# Shaping a minibinder for a Legionella LuxR-like protein

The starting design is a 76-residue minibinder that lays its third and fourth helices against the target, a LuxR-like autoinducer-binding domain-containing transcription factor from Legionella.

Target sequence: MIHDVPKRIFLPFDEKQELLFNKQLRPLNALGCDYFYYLVSDQTSKSKSYRFCTHEDWMTFYYEEKLIENDPLKRIVEKSNISVLPWNQASFMNKHEKQTMSGRSAFGLYNGVSIVSKFNNKNYIFVLATEHRDHDLARYLLLEKNYELKKLMHGCITSLEGWRA

Starting design: SLEELADKLKDLIKDAVENGFDDKARDDIASTVRQILDASTDRDSLSDARRIIWDLAKKYGTPDEFYLVSYVLFDS

The binder's helix 3 sits along the target helix bearing Arg139, Leu142 and Leu143. Helix 4 crosses the target strand from Val84 to Pro86 and reaches toward target Lys150. Nothing here is measured: the structures are computed, and each outcome reflects how a structure prediction model rates that variant's interface.

Each candidate is made from the template, the best design so far. Mutations are always in the binder.

## 1. Arg50Trp+Arg51Lys

Problem: Arg50 hydrogen-bonds to the backbone of target Leu142, while Arg51 sits near the similarly charged target Arg139. What does Arg50Trp+Arg51Lys do?

Solution: The candidate is a far poorer predicted binder, with no reliable placement on the target. Losing the backbone bond may matter, but this pair alone cannot assign blame.

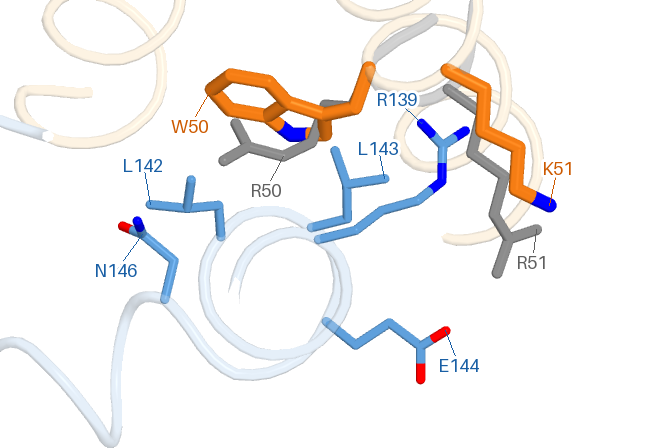
Arg50Trp+Arg51Lys near target Arg139 and Leu142, with old side chains gray, new ones orange and target residues blue. The close-ups each come from a single predicted structure, whose polar contacts are dashed; the description keeps to bonds found in a majority of the models.

## 2. Phe74Ile

Problem: Phe74 nestles among target Val84, Ile115, Leu142, Leu149, Lys150 and Met153, and its backbone hydrogen-bonds to target Asn146 and Lys150. How does Phe74Ile fare?

Solution: It comes out far behind in the prediction, and its docking becomes uncertain. Isoleucine is hydrophobic too, but its short, branched shape probably cannot fill this pocket as the ring does.

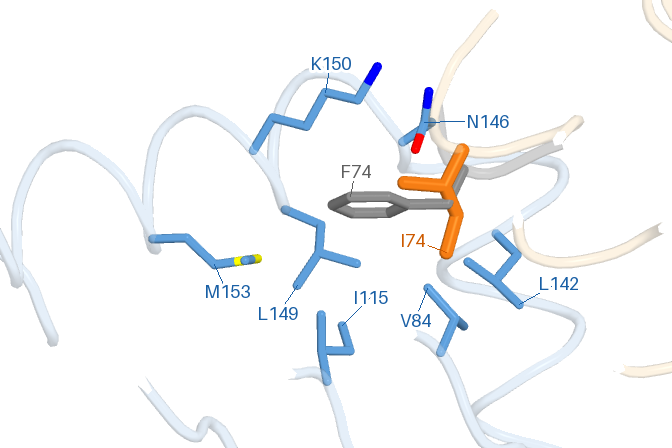
Phe74Ile, laid onto the template's pose, among target Val84, Ile115, Leu149 and Met153.

## 3. Arg50Trp

Problem: What happens when Arg50Trp alone replaces the arginine that bonds to target Leu142?

Solution: The result is a much poorer predicted binder with no dependable pose. This mutation is thus damaging without Arg51Lys, perhaps because a rigid indole cannot reproduce arginine's reach to the target backbone.

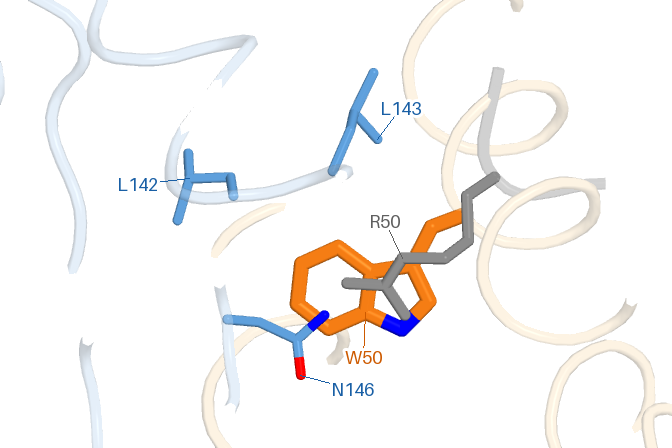
Arg50Trp beside target Leu142, Leu143 and Asn146.

## 4. Ser70Trp

Problem: Ser70 rests against target Val84 and Pro86. How does Ser70Trp suit these nonpolar neighbours?

Solution: In the prediction it falls far behind, and no convincing complex forms. Helix 4 probably lies too close to the target strand to admit such a large side chain.

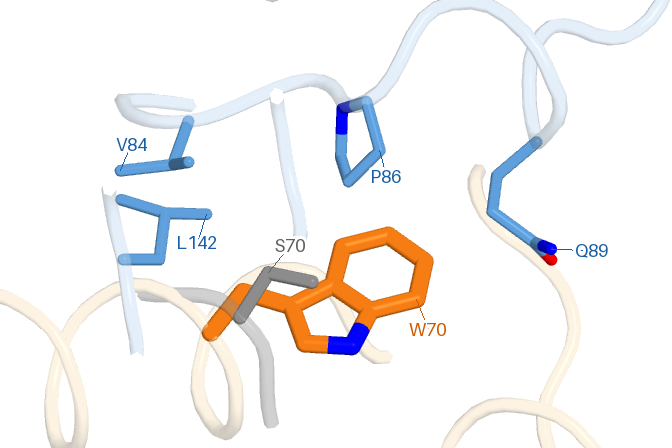
Ser70Trp with target Val84, Pro86 and Gln89.

## 5. Ser47Ile

Problem: Ser47, on helix 3, makes no consistent contact with the target. What follows from Ser47Ile?

Solution: This is a far better predicted binder and becomes the template. Ile47 lies against target Glu144. Binder Arg43 now bonds to that glutamate's backbone, although it also nears the positive target Lys145, and the backbone of binder Leu73 bonds to target Asn146. Isoleucine may help seat the helix by covering the nonpolar stem of the glutamate.

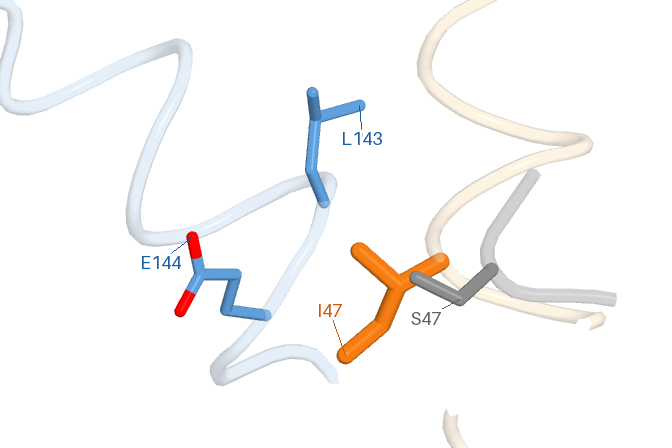
Ser47Ile next to target Leu143 and Glu144.

## 6. Tyr71Trp+Ser76Phe

Problem: In this template, Tyr71 only grazes target Ser83 and Val84, and the terminal Ser76 brushes target Asn146 and Lys150. Where does Tyr71Trp+Ser76Phe rank?

Solution: It comes out behind in the prediction. Trp71 presses more fully on Ser83 and Val84, while Phe76 hardly reaches Lys150. These contacts do not explain the decline, and neither mutation is isolated.

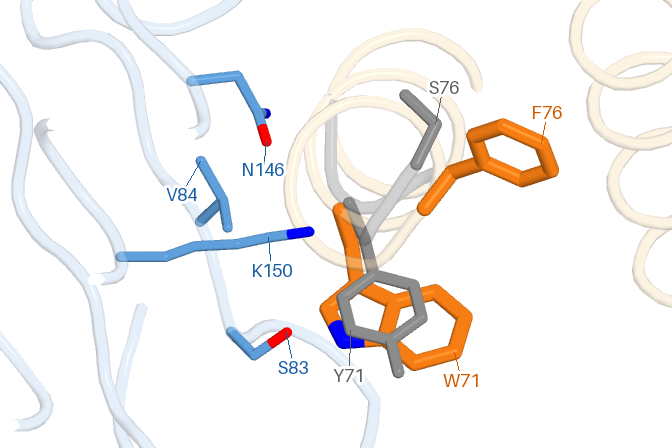
Tyr71Trp+Ser76Phe with target Ser83, Val84, Asn146 and Lys150.

## 7. Phe66Trp

Problem: Phe66, on helix 4, leans on target Pro86 and Gln89. What does Phe66Trp change?

Solution: It gives a poorer predicted binder. Trp66 keeps only the Gln89 contact, suggesting that the larger ring fits awkwardly here.

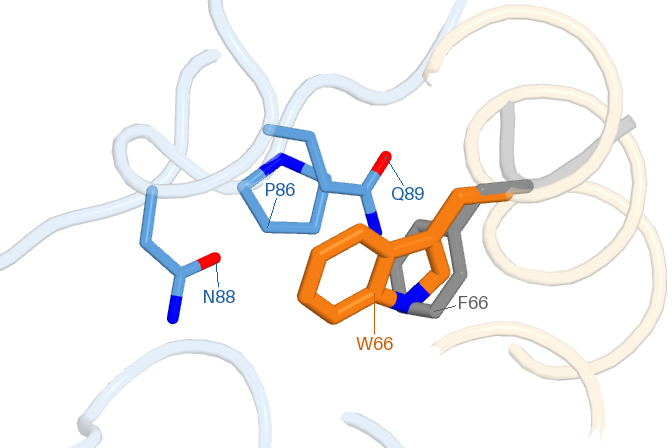
Phe66Trp near target Pro86, Asn88 and Gln89.

## 8. Phe74Arg

Problem: Phe74 still occupies the pocket lined by target Ile115, Leu142, Leu149 and Met153. How does Phe74Arg compare?

Solution: The prediction puts it far behind, without a trustworthy pose. Burying a charge among nonpolar residues is costly, and arginine, like isoleucine, probably matches the pocket's shape poorly.

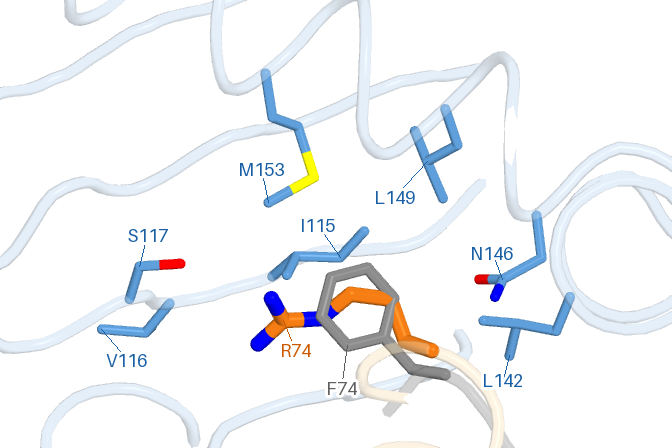
Phe74Arg among target Ile115, Leu142, Leu149 and Met153.

## 9. Arg50Met

Problem: Arg50 now bonds to the backbone of target Leu143 and lies against that residue and target Asn146. What is the effect of Arg50Met?

Solution: The candidate is a far poorer predicted binder. Met50 touches Leu143 without the hydrogen bond, and binder Ile47 loses target Glu144. New links from binder Arg51 to Glu144 and binder Tyr67 to target Ser91 do not compensate. A long side chain seems insufficient without arginine's hydrogen-bonding tip.

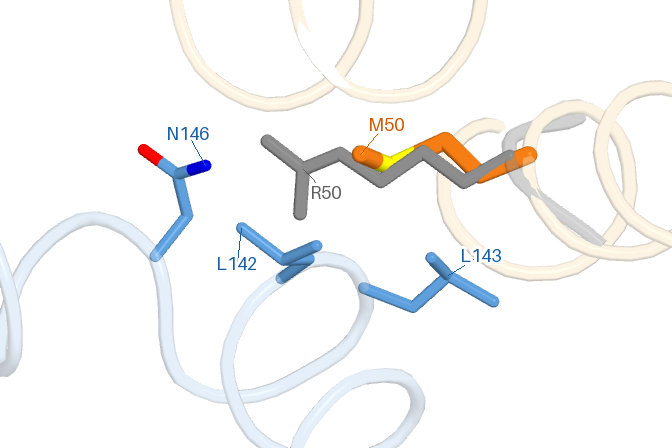
Arg50Met beside target Leu142, Leu143 and Asn146.

## 10. Ile47His+Phe66Asn

Problem: Ile47 covers target Glu144, and Phe66 meets target Pro86 and Gln89. How does Ile47His+Phe66Asn perform?

Solution: It lands far behind in the prediction. His47 only skims target Leu143 and Glu144, binder Arg43 loses its bond to Glu144, and Asn66 retains just Gln89. Reduced nonpolar packing is a plausible cause, though either mutation could be responsible.

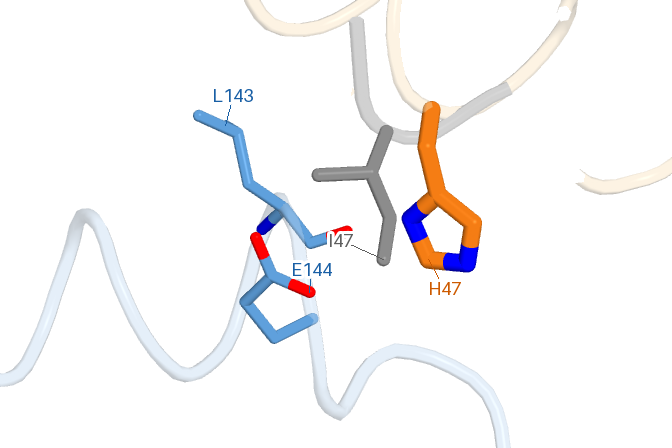
Ile47His next to target Leu143 and Glu144.

## 11. Tyr71Glu

Problem: Tyr71 has only glancing contact with target Ser83 and Val84. What comes of Tyr71Glu?

Solution: It comes out ahead in the prediction and is carried forward with Ile47. Glu71 hydrogen-bonds to Ser83, while binder Arg51 gains contact with target Leu143 and a salt bridge to target Glu144. A carboxylate probably suits this loop serine better than a loosely placed ring.

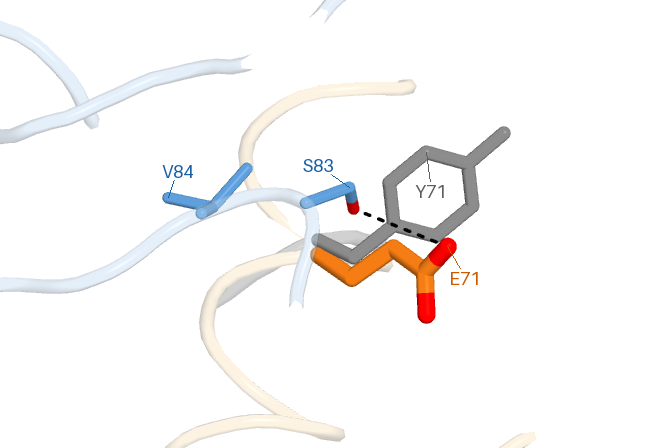
Tyr71Glu with target Ser83 and Val84.

## 12. Arg51Glu

Problem: Arg51 touches target Leu143 and pairs with target Glu144, but sits near the positive target Arg139. What does the charge reversal Arg51Glu do?

Solution: Predicted binding is about level, so the template stays. Glu51 contacts Leu143 and forms a salt bridge with Arg139, while binder Asp55 loses its own bridge to that arginine. With the Glu144 pairing also gone, gains and losses appear to cancel.

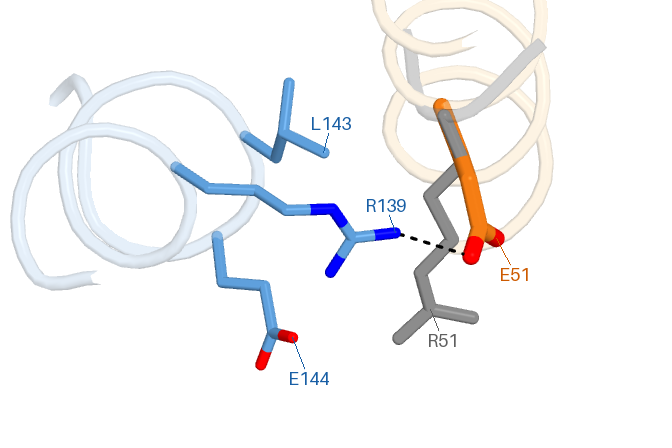
Arg51Glu among target Arg139, Leu143 and Glu144.

## 13. Trp54Phe+Glu71Asn

Problem: Trp54, on helix 3, spans target Pro86, Ala138, Arg139, Leu142 and Leu143, and Glu71 bonds to target Ser83. Where does Trp54Phe+Glu71Asn stand?

Solution: It is a much poorer predicted binder. Phe54 no longer reaches Pro86 or Ala138, while Asn71 bonds to the target backbone at Asn81, Ser83 and Val84. Binder Arg50 shifts its bond to Leu142, binder Arg51 loses its salt bridge, and binder Ser70 leaves Val84. The smaller ring may loosen the interface's centre, but the two effects cannot be separated.

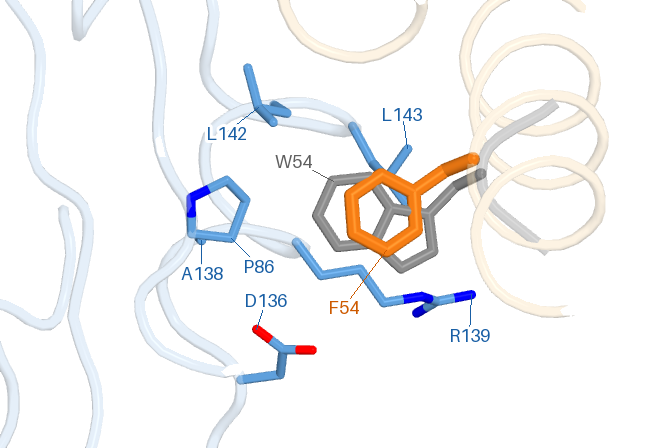
Trp54Phe with target Pro86, Ala138, Arg139, Leu142 and Leu143.

## 14. Arg50Leu

Problem: Arg50 still bonds to the backbone of target Leu143 and touches target Asn146. How does Arg50Leu fare?

Solution: This candidate trails far behind in the prediction and cannot be placed reliably. As with tryptophan and methionine, the likely shortcoming is the loss of a long, flexible hydrogen-bond donor.

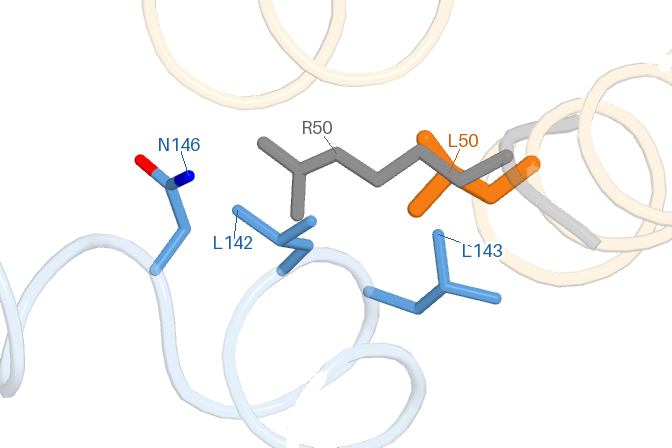
Arg50Leu beside target Leu142, Leu143 and Asn146.

## 15. Leu73Phe

Problem: Leu73, on helix 4, bonds to target Asn146 through its own backbone. What does Leu73Phe bring?

Solution: A poorer predicted binder results. Phe73 keeps the bond and meets target Leu143, but binder Arg50 loses Asn146, and binder Arg51 loses target Leu143 and Glu144. The ring may crowd these arginines out of position.

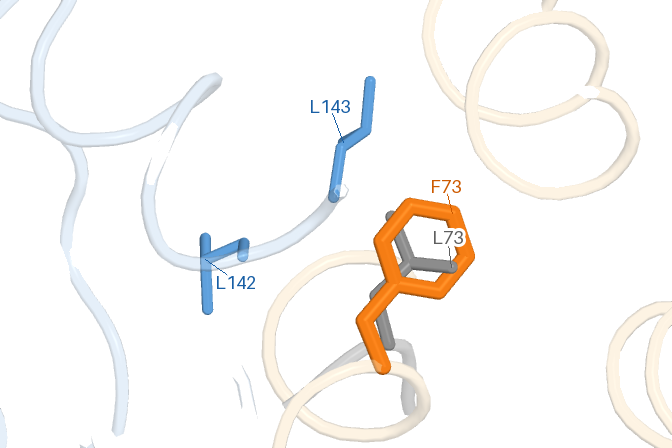
Leu73Phe near target Leu142 and Leu143.

## 16. Val33Ala+Phe66Met

Problem: Val33, on helix 2, has no lasting target contact, and Phe66 now rests only on target Gln89. What happens with Val33Ala+Phe66Met?

Solution: The pair comes out ahead in the prediction, and both mutations are kept. Ala33 stays off the interface and Met66 still meets Gln89. Binder Arg51 loses its salt bridge, and the backbones of binder Phe74 and Asp75 lose bonds to target Asn146 and Lys150, respectively. The contacts leave the gain unexplained, and neither mutation can take sole credit.

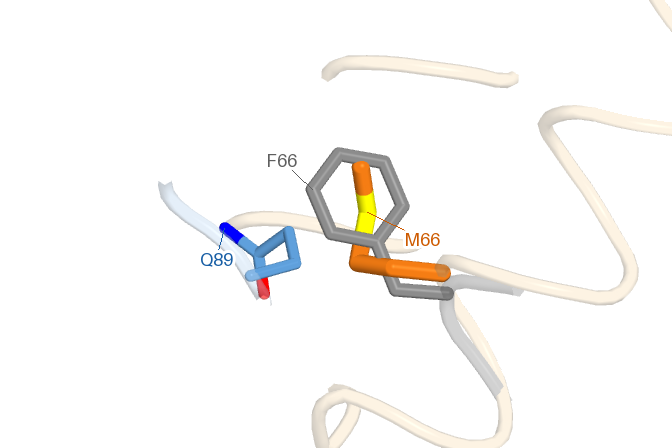
Phe66Met against target Gln89.

## What this target wants

The best design overall carries Val33Ala+Ser47Ile+Phe66Met+Tyr71Glu. It is a far better predicted binder than the start, with a confidently modelled interface.

Final design: SLEELADKLKDLIKDAVENGFDDKARDDIASTARQILDASTDRDSLIDARRIIWDLAKKYGTPDEMYLVSEVLFDS

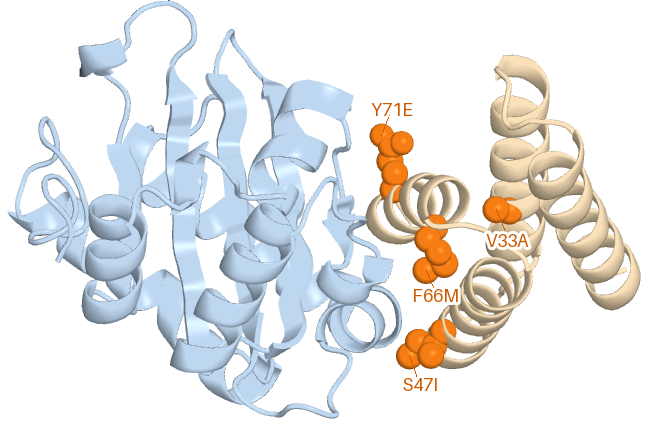
The whole final complex, with the target pale blue, the binder pale orange and side chains that differ from the start as orange spheres.

The predictions favor an aromatic core. Binder Phe74 fills the nonpolar pocket around target Ile115 and Met153, and binder Trp54 spans target Pro86 and the Leu142 helix. Binder Tyr67, never varied, lies against target Ile76, Ile82, Leu85 and Gln89. Beside this core, they favor arginine at binder position 50 to reach the target backbone, and a small residue at 70.

Toward the edges, the predictions prefer isoleucine at binder position 47 against target Glu144, and glutamate at 71 for target Ser83. Methionine at 66 does well, at least alongside alanine at 33. Position 51 accepts either arginine or glutamate, probably because the target offers both charges nearby.

The predictions argue against replacing binder Arg50 with a hydrophobic residue, trading Phe74 for isoleucine or arginine, or adding bulk at 66, 70 or 73. Polar replacements at 47 and 66, larger rings at 71 and 76, and a smaller ring at 54 also deserve caution, though that evidence comes only from paired mutations.